# Mutations in a minibinder against Halomonas PqqD

The site on coenzyme PQQ synthesis protein D (PqqD) from Halomonas posed a mixed chemical problem: an exposed strand edge offered backbone hydrogen bonds, while nonpolar surfaces and acidic side chains lay around it. A 92-residue minibinder had to accommodate all three. Every structure and outcome below was computed, and none was measured experimentally.

Target sequence: MSNPLLENTALLVRTPNLIAADLDGELVMMDAQAGCYYGISGVGTRAFELLETPISIDGLVEIITHEYEVGPETCRREMQAFVQALMENGLVRPVSQ

Starting binder: RNIAFFRLRVRRRLEEDDEEAEEAFRRIMRRIFEFIEEMRREMRRGDRRERRRLRREFRSRLEEEAKEIIREFEEENGGPFTVENTPIVETD

This is the structural model for those sequences.
Amino acid sequence: MSNPLLENTALLVRTPNLIAADLDGELVMMDAQAGCYYGISGVGTRAFELLETPISIDGLVEIITHEYEVGPETCRREMQAFVQALMENGLVRPVSQ
Amino acid sequence: RNIAFFRLRVRRRLEEDDEEAEEAFRRIMRRIFEFIEEMRREMRRGDRRERRRLRREFRSRLEEEAKEIIREFEEENGGPFTVENTPIVETD
Repeated sequence: MSNPLLENTALLVRTPNLIAADLDGELVMMDAQAGCYYGISGVGTRAFELLETPISIDGLVEIITHEYEVGPETCRREMQAFVQALMENGLVRPVSQ
Repeated sequence: RNIAFFRLRVRRRLEEDDEEAEEAFRRIMRRIFEFIEEMRREMRRGDRRERRRLRREFRSRLEEEAKEIIREFEEENGGPFTVENTPIVETD
């Protein structure tokens, strides 16, 4: 089977055991085997914090629109793109495969 | 508020499959990580204004430092390593 499409209700969580450093609200992560460093800032840092426990894109949007001045449509579009990018780089994965 | 998500990747050019190149790669990655830890310590010691400035400059300072570290191991673009800094997500 192909990978399922990313659904707004599917539960997602951080990849376990990421090596990370918090730089006063910015996050830096390392994948030494791939030779990559990743940086996350802004609202993305809050979203990545929320991903420490299982949460869906719908869940992220709900929390973030109550914490930040952003419209729900804009927030959803941005969260969809951000989460997709996190998954493509191995930083986030679906809960229970 | 913005979302920014970037990736900085250190890559070997082609196929230098020797122990010296692999050791150099590991040293470069270690040096970059040490710089990140140093920035973290600097932010913890700084006042609110200094922390805001460091947060703002972090991406560019990291890229510049990575390039400088690689330059120390290589002179020009003929060396075995490059760095790519890719903005993956950036919103207004």

The binder's first strand paired with the target between G35 and V43, while its two helices covered target L23, D24, V28 and Y37. Each mutant was made from, and compared with, the current lead, initially the starting binder.

## F to W at position 6

The binder bearing F to W at position 6 was predicted to stick far better than the starting design. This strand residue kept its backbone hydrogen bond to target G39, and added packing against target Y38 and a hydrogen bond to target E26. The larger ring and its NH donor, which phenylalanine lacks, probably explained the gain. This mutant became the current lead.

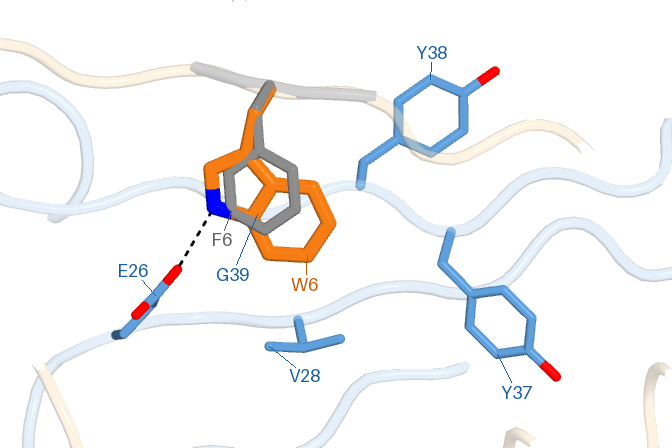
F to W at position 6, with the old side chain gray, the new one orange and target E26, Y38 and G39 blue. These views use one predicted model apiece and draw its polar contacts as dashes; a bond that most other predictions lack is treated as absent in the text.

## A to I at position 4

The mutant with A to I at position 4 performed like the current lead in the predictions. Both residues bonded to target S41 through the strand backbone, and the larger side chain found no new partner. The mutation was not kept.

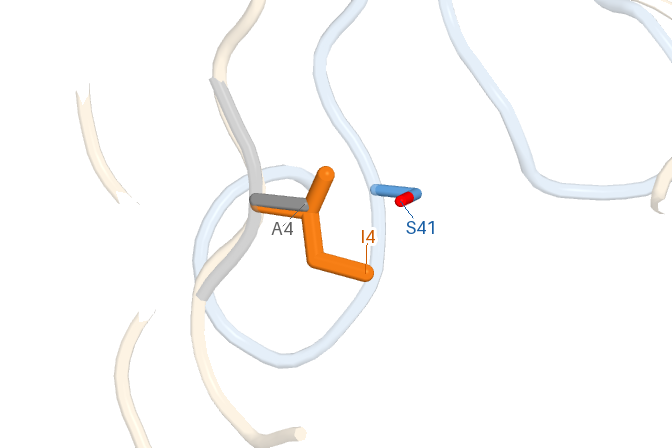
A to I at position 4, beside target S41.

## V to I at position 10 and M to I at position 43

Modeling suggested that, with V to I at position 10 and M to I at position 43, the binder retained its affinity. Strand position 10 kept its backbone bond to target G35. In the first helix, I43 still touched target L23 and also reached D24. Neither conservative mutation was adopted.

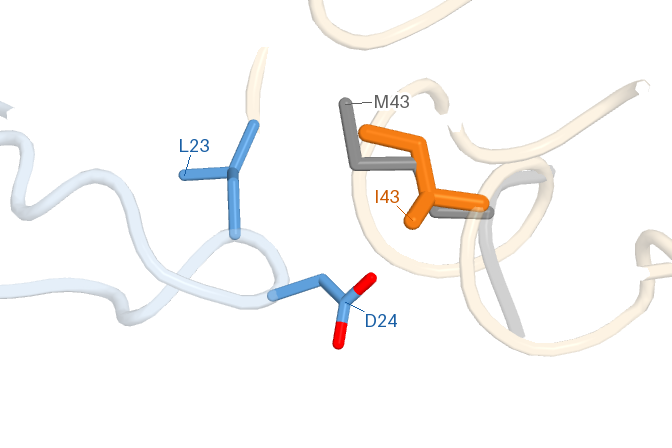
M to I at position 43, near target L23 and D24.

## L to M at position 8 and E to D at position 37

With L to M at position 8 and E to D at position 37, the binder was expected to stick about as well as the current lead. M8 reproduced leucine's packing and backbone bond with target Y37. In the first helix, binder E37 had only grazed target A21, so shortening it removed little. The lead was unchanged.

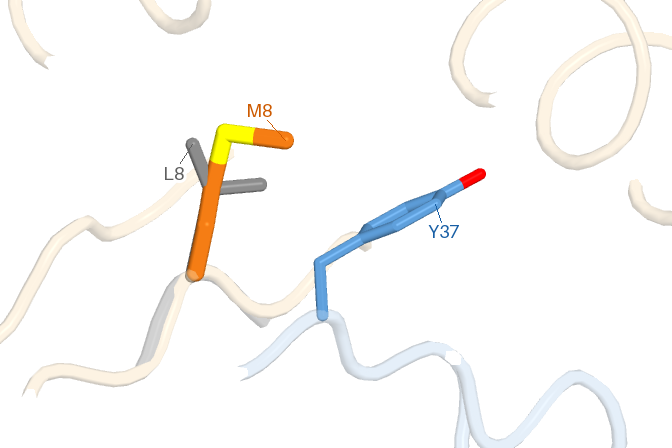
L to M at position 8, beside target Y37.

## F to A at position 5 and I to L at position 32

The mutant with F to A at position 5 and I to L at position 32 was predicted to underperform the current lead. Binder F5 had nestled among target Y38, I40, F82, A85, L86, N89 and L91, whereas alanine only brushed G39 and I40. Helix position 32 still met target Y37. Vacating the largely nonpolar pocket was a plausible cost, although either mutation could have contributed. Both were discarded.

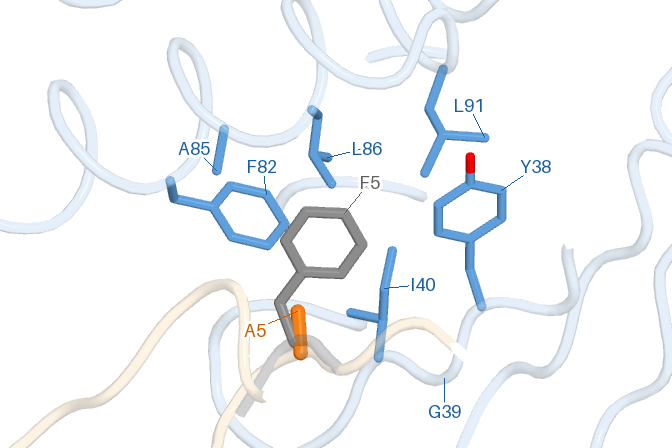
F to A at position 5, among target Y38, I40, F82, A85, L86 and L91.

## R to N at position 7 and I to L at position 32

Upon R to N at position 7 and I to L at position 32, the binder lost much of its modeled affinity. Binder R7 had lain along target C36 and Y38 and hydrogen-bonded to N89. Asparagine, polar but apparently too short, kept only the Y38 contact. L32 again touched target Y37, and its share of the loss was unresolved. The pair was dropped.

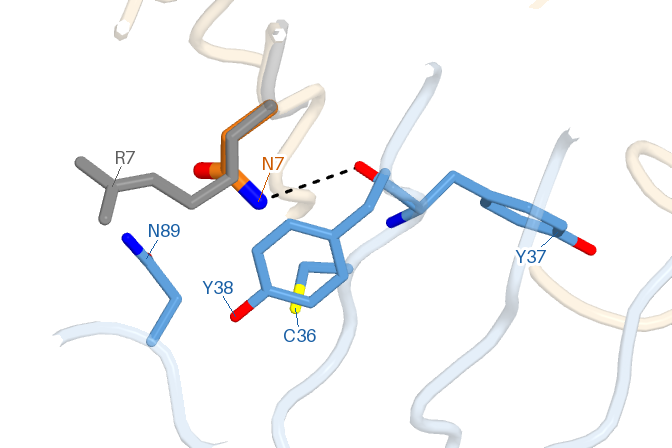
R to N at position 7, with target C36, Y38 and N89.

## M to W at position 29 and F to Y at position 33

The binder bearing M to W at position 29 and F to Y at position 33 was predicted to stick less well than the current lead. W29 stayed on target Y37 and traded G35 for I19 and M30. Y33 touched target A21, giving up phenylalanine's contact with M30 and backbone bond to Y37. Binder I36 also left target Y37, suggesting that the added bulk displaced the first helix. Neither mutation was retained.

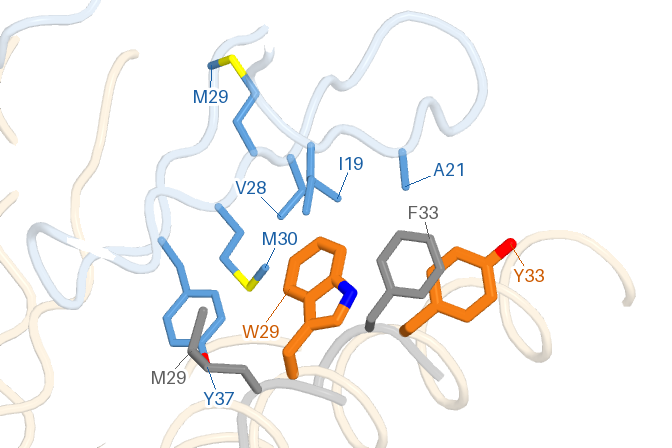
M to W at position 29 and F to Y at position 33 near target I19, A21, M30 and Y37, with the old binder superimposed on the new pose.

## M to G at position 29 and R to K at position 40

The mutant with M to G at position 29 and R to K at position 40 fell far below the current lead in predicted binding. Glycine kept the backbone bond to target Y37 but lost methionine's packing against G35 and Y37. Position 40 switched from target A21 to L23, binder I36 left target Y37, and binder R51 lost its salt bridge to target D24. The helices may have reseated less favorably, and the mutant was set aside.

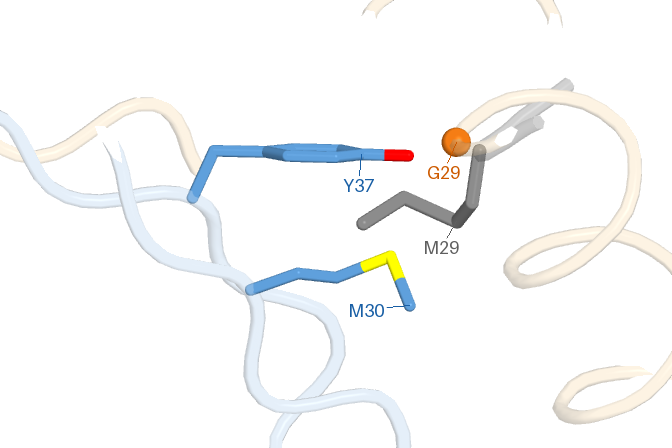
M to G at position 29 near target M30 and Y37, with the old binder superimposed on the new pose.

## F to E at position 5 and F to V at position 33

Modeling suggested that, upon F to E at position 5 and F to V at position 33, the binder lost affinity sharply. No reliable binding arrangement emerged, so new contacts could not be assigned. Burying a carboxylate in the pocket beside target F82 and L86 would likely be costly, but the mutations were not separated. Both were discarded.

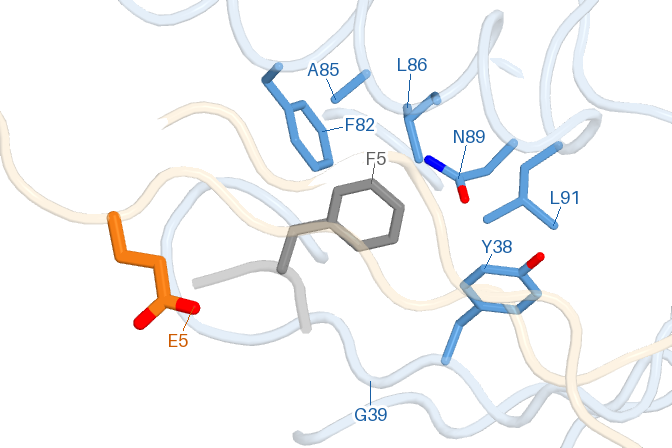
F to E at position 5, overlaid on the earlier design's pose near target Y38, F82, L86 and L91.

## N to H at position 2 and R to M at position 7

With N to H at position 2 and R to M at position 7, the binder was expected to stick far worse than the current lead. Loop position 2 kept its backbone bond to target V43. M7 preserved the packing against target C36 and Y38 but lost the hydrogen bond to N89, suggesting that a long nonpolar chain alone was insufficient. A cost from H2 remained possible, and neither mutation was kept.

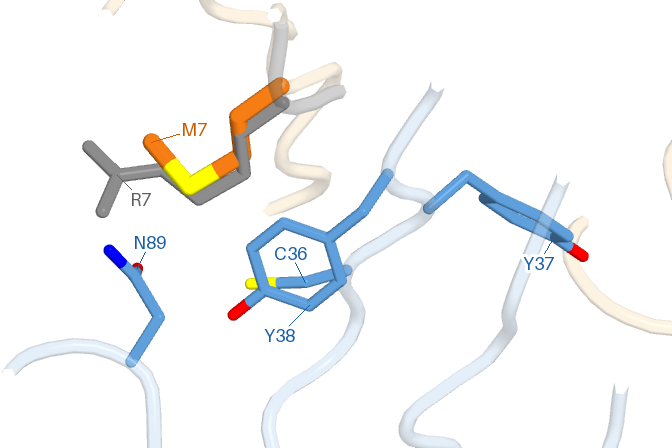
R to M at position 7, with target C36, Y38 and N89.

## R to H at position 1 and R to M at position 55

The mutant with R to H at position 1 and R to M at position 55 underperformed the current lead in the predictions. Position 1 lost only a marginal contact with target V43. In the second helix, R55 had formed a salt bridge with target D24 and a hydrogen bond to its backbone. Methionine instead rested against target L23 and E26, which probably did not repay the lost polar interactions. The pair was dropped.

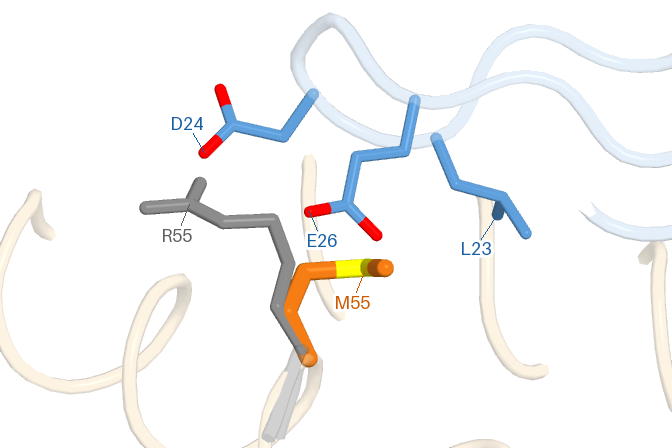
R to M at position 55, near target L23, D24 and E26.

## F to W at position 5 and R to Y at position 9

Upon F to W at position 5 and R to Y at position 9, computed affinity fell steeply. The binder could not be placed with confidence. Tryptophan may have been too large for the pocket that held F5, although replacing R9, which had touched target C36, could also have mattered. The lead was unchanged.

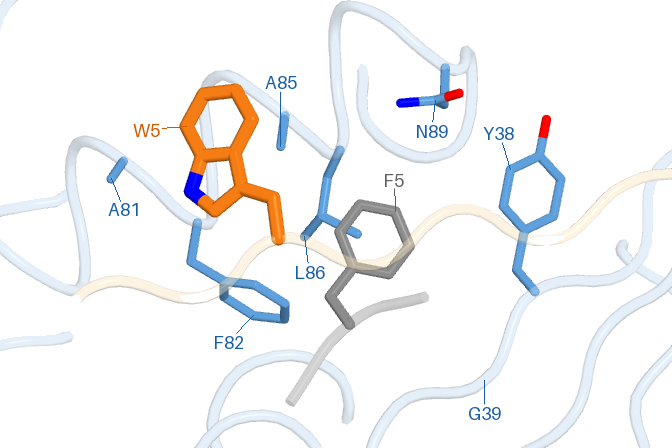
F to W at position 5, overlaid on the earlier design's pose near target Y38, F82, A85 and L86.

## N to G at position 2 and F to G at position 33

The binder bearing N to G at position 2 and F to G at position 33 was predicted to stick better than the current lead. Both positions kept their backbone bonds, to target V43 and Y37 respectively. The phenyl ring's contact with target M30 disappeared, and binder R40 moved from target A21 to L23. These contacts did not explain the gain, and neither mutation could be credited alone. This mutant became the current lead.

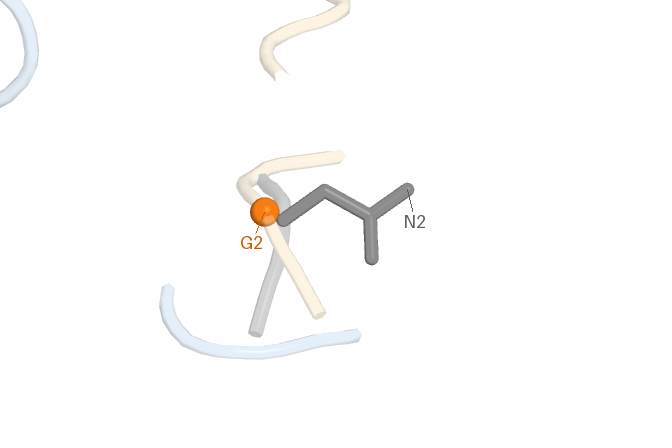
N to G at position 2, with no target residue near enough to be drawn.

## I to Y at position 36 and R to K at position 51

The mutant with I to Y at position 36 and R to K at position 51 was predicted to underperform the current lead. Y36 stayed against target V28 and Y37 but exchanged L23 for M30, while binder M29 lost its backbone bond to target Y37. K51 touched target D24 without arginine's salt bridge. Either crowding or weaker charge pairing could have been responsible, and neither mutation was adopted.

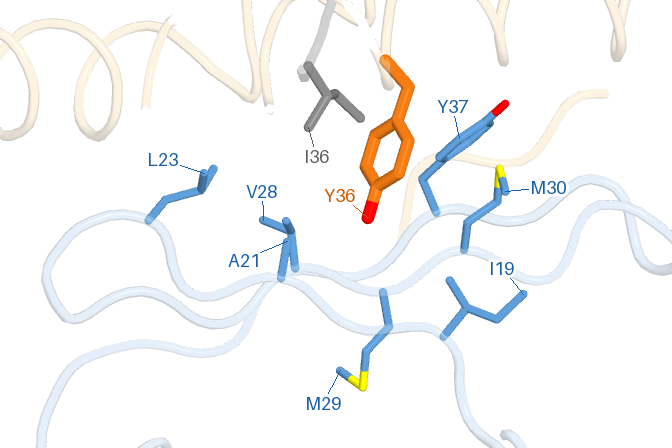
I to Y at position 36, among target L23, V28, M30 and Y37.

## I to L at position 32

Modeling suggested that, upon I to L at position 32 alone, the binder lost affinity. Both isomers touched target Y37, but binder I36 lost target L23 and binder R40 gained target A21. The altered branching may have subtly shifted the helix, and may also have weighed on the earlier mutants containing L32. Isoleucine stayed.

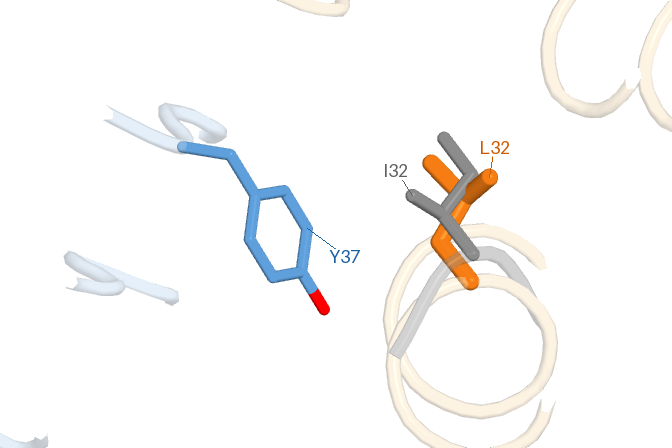
I to L at position 32, beside target Y37.

## R to N at position 1

With R to N at position 1, the binder was expected to stick about as well as the current lead. Both terminal residues only skimmed target V43, so the side-chain charge appeared to matter little. The mutation was not kept.

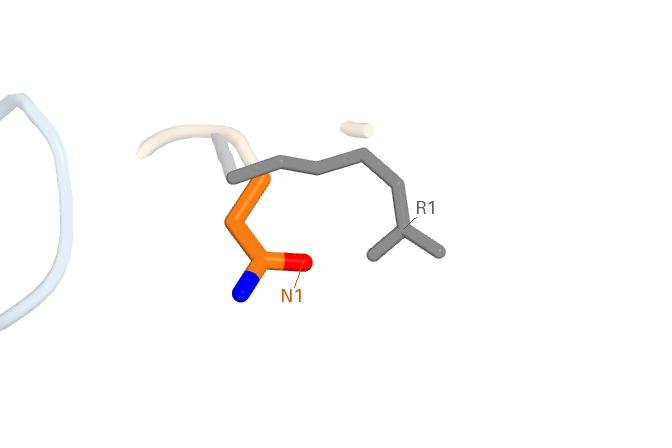
R to N at position 1, with no target residue within drawing range.

## R to F at position 7

The mutant with R to F at position 7 performed far worse than the current lead in the predictions. The ring touched target Y38 but lost C36 and the hydrogen bond to N89, and binder W6 slipped off target Y38. This lone mutation showed that position 7 mattered in itself. Asparagine, methionine and phenylalanine had all missed target N89, suggesting a need for arginine's reach and hydrogen-bond donors together. R7 stayed.

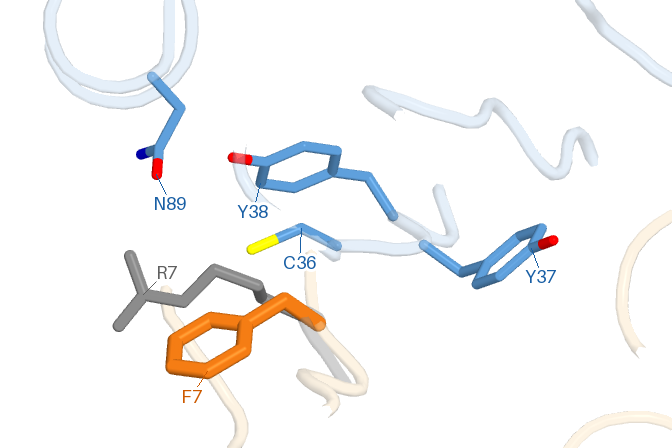
R to F at position 7, with target C36, Y38 and N89.

## R to K at position 51 and L to M at position 62

Upon R to K at position 51 and L to M at position 62, both in the second helix, modeled affinity declined. M62 reached target Y37, which leucine had not, while binder I36 lost target L23. Lysine again touched target D24 without a salt bridge. The recurrence suggested that arginine's broader charged group suited this aspartate, although K51 was never tested alone. The pair was discarded.

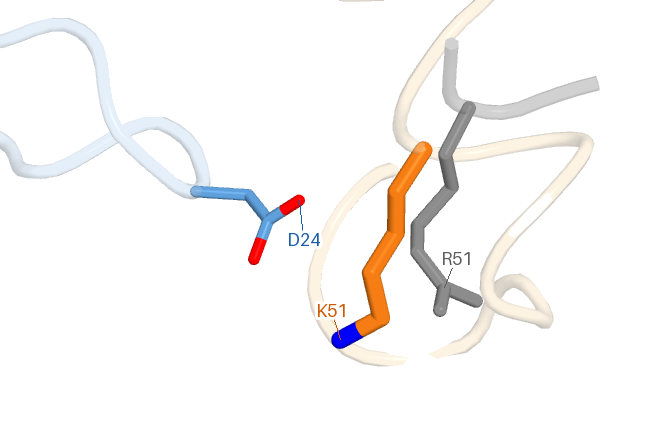
R to K at position 51, beside target D24.

## F to H at position 25 and N to H at position 77

The binder bearing F to H at position 25 and N to H at position 77 was predicted to stick better than the current lead. In the first helix, F25 had rested on target G35, whereas histidine made only glancing contact with A32 and G35. Position 77, in the second helix, lay off the interface before and after. The contacts offered no clear explanation, and both mutations were carried forward.

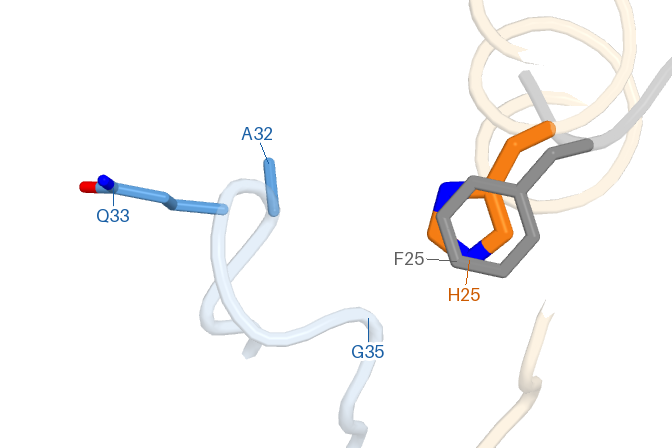
F to H at position 25, near target A32, Q33 and G35.

## What the predictions favored at this site

The best design overall carried G2, W6, H25, G33 and H77, and was predicted to bind far better than the starting binder, with a confidently modeled interface.

Final binder: RGIAFWRLRVRRRLEEDDEEAEEAHRRIMRRIGEFIEEMRREMRRGDRRERRRLRREFRSRLEEEAKEIIREFEEEHGGPFTVENTPIVETD

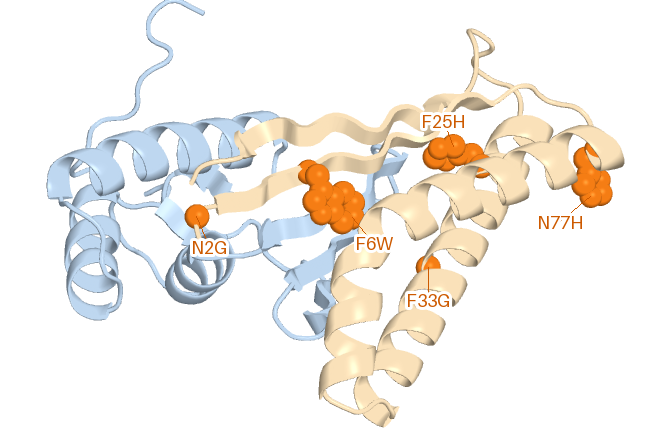
The final complex, with the target pale blue, the binder pale orange and side chains that differ from the start as orange spheres.

The predictions favored a strand paired with the target from G35 to V43, with specific side chains at binder positions 5 to 7. Phenylalanine at 5 filled the pocket around target F82 and L86, tryptophan at 6 donated a hydrogen bond to target E26, and arginine at 7 reached target N89. Evidence was most direct for positions 6 and 7, where single mutations were tested. Binder I3 also covered target M79 and F82, but was never varied.

On the helices, the models favored medium-sized nonpolar residues around target Y37 (binder M29, I32 and I36) and arginines at 51 and 55 facing target D24. Position 33 needed no aromatic ring, and positions 1, 4, 8, 10 and 43 tolerated the replacements tried.

The changes to avoid were replacing R7 and placing leucine at 32. On the weaker evidence of paired mutations, the predictions also disfavored a small, charged or oversized residue at 5, glycine or tryptophan at 29, tyrosine at 36, and the loss of either arginine beside target D24.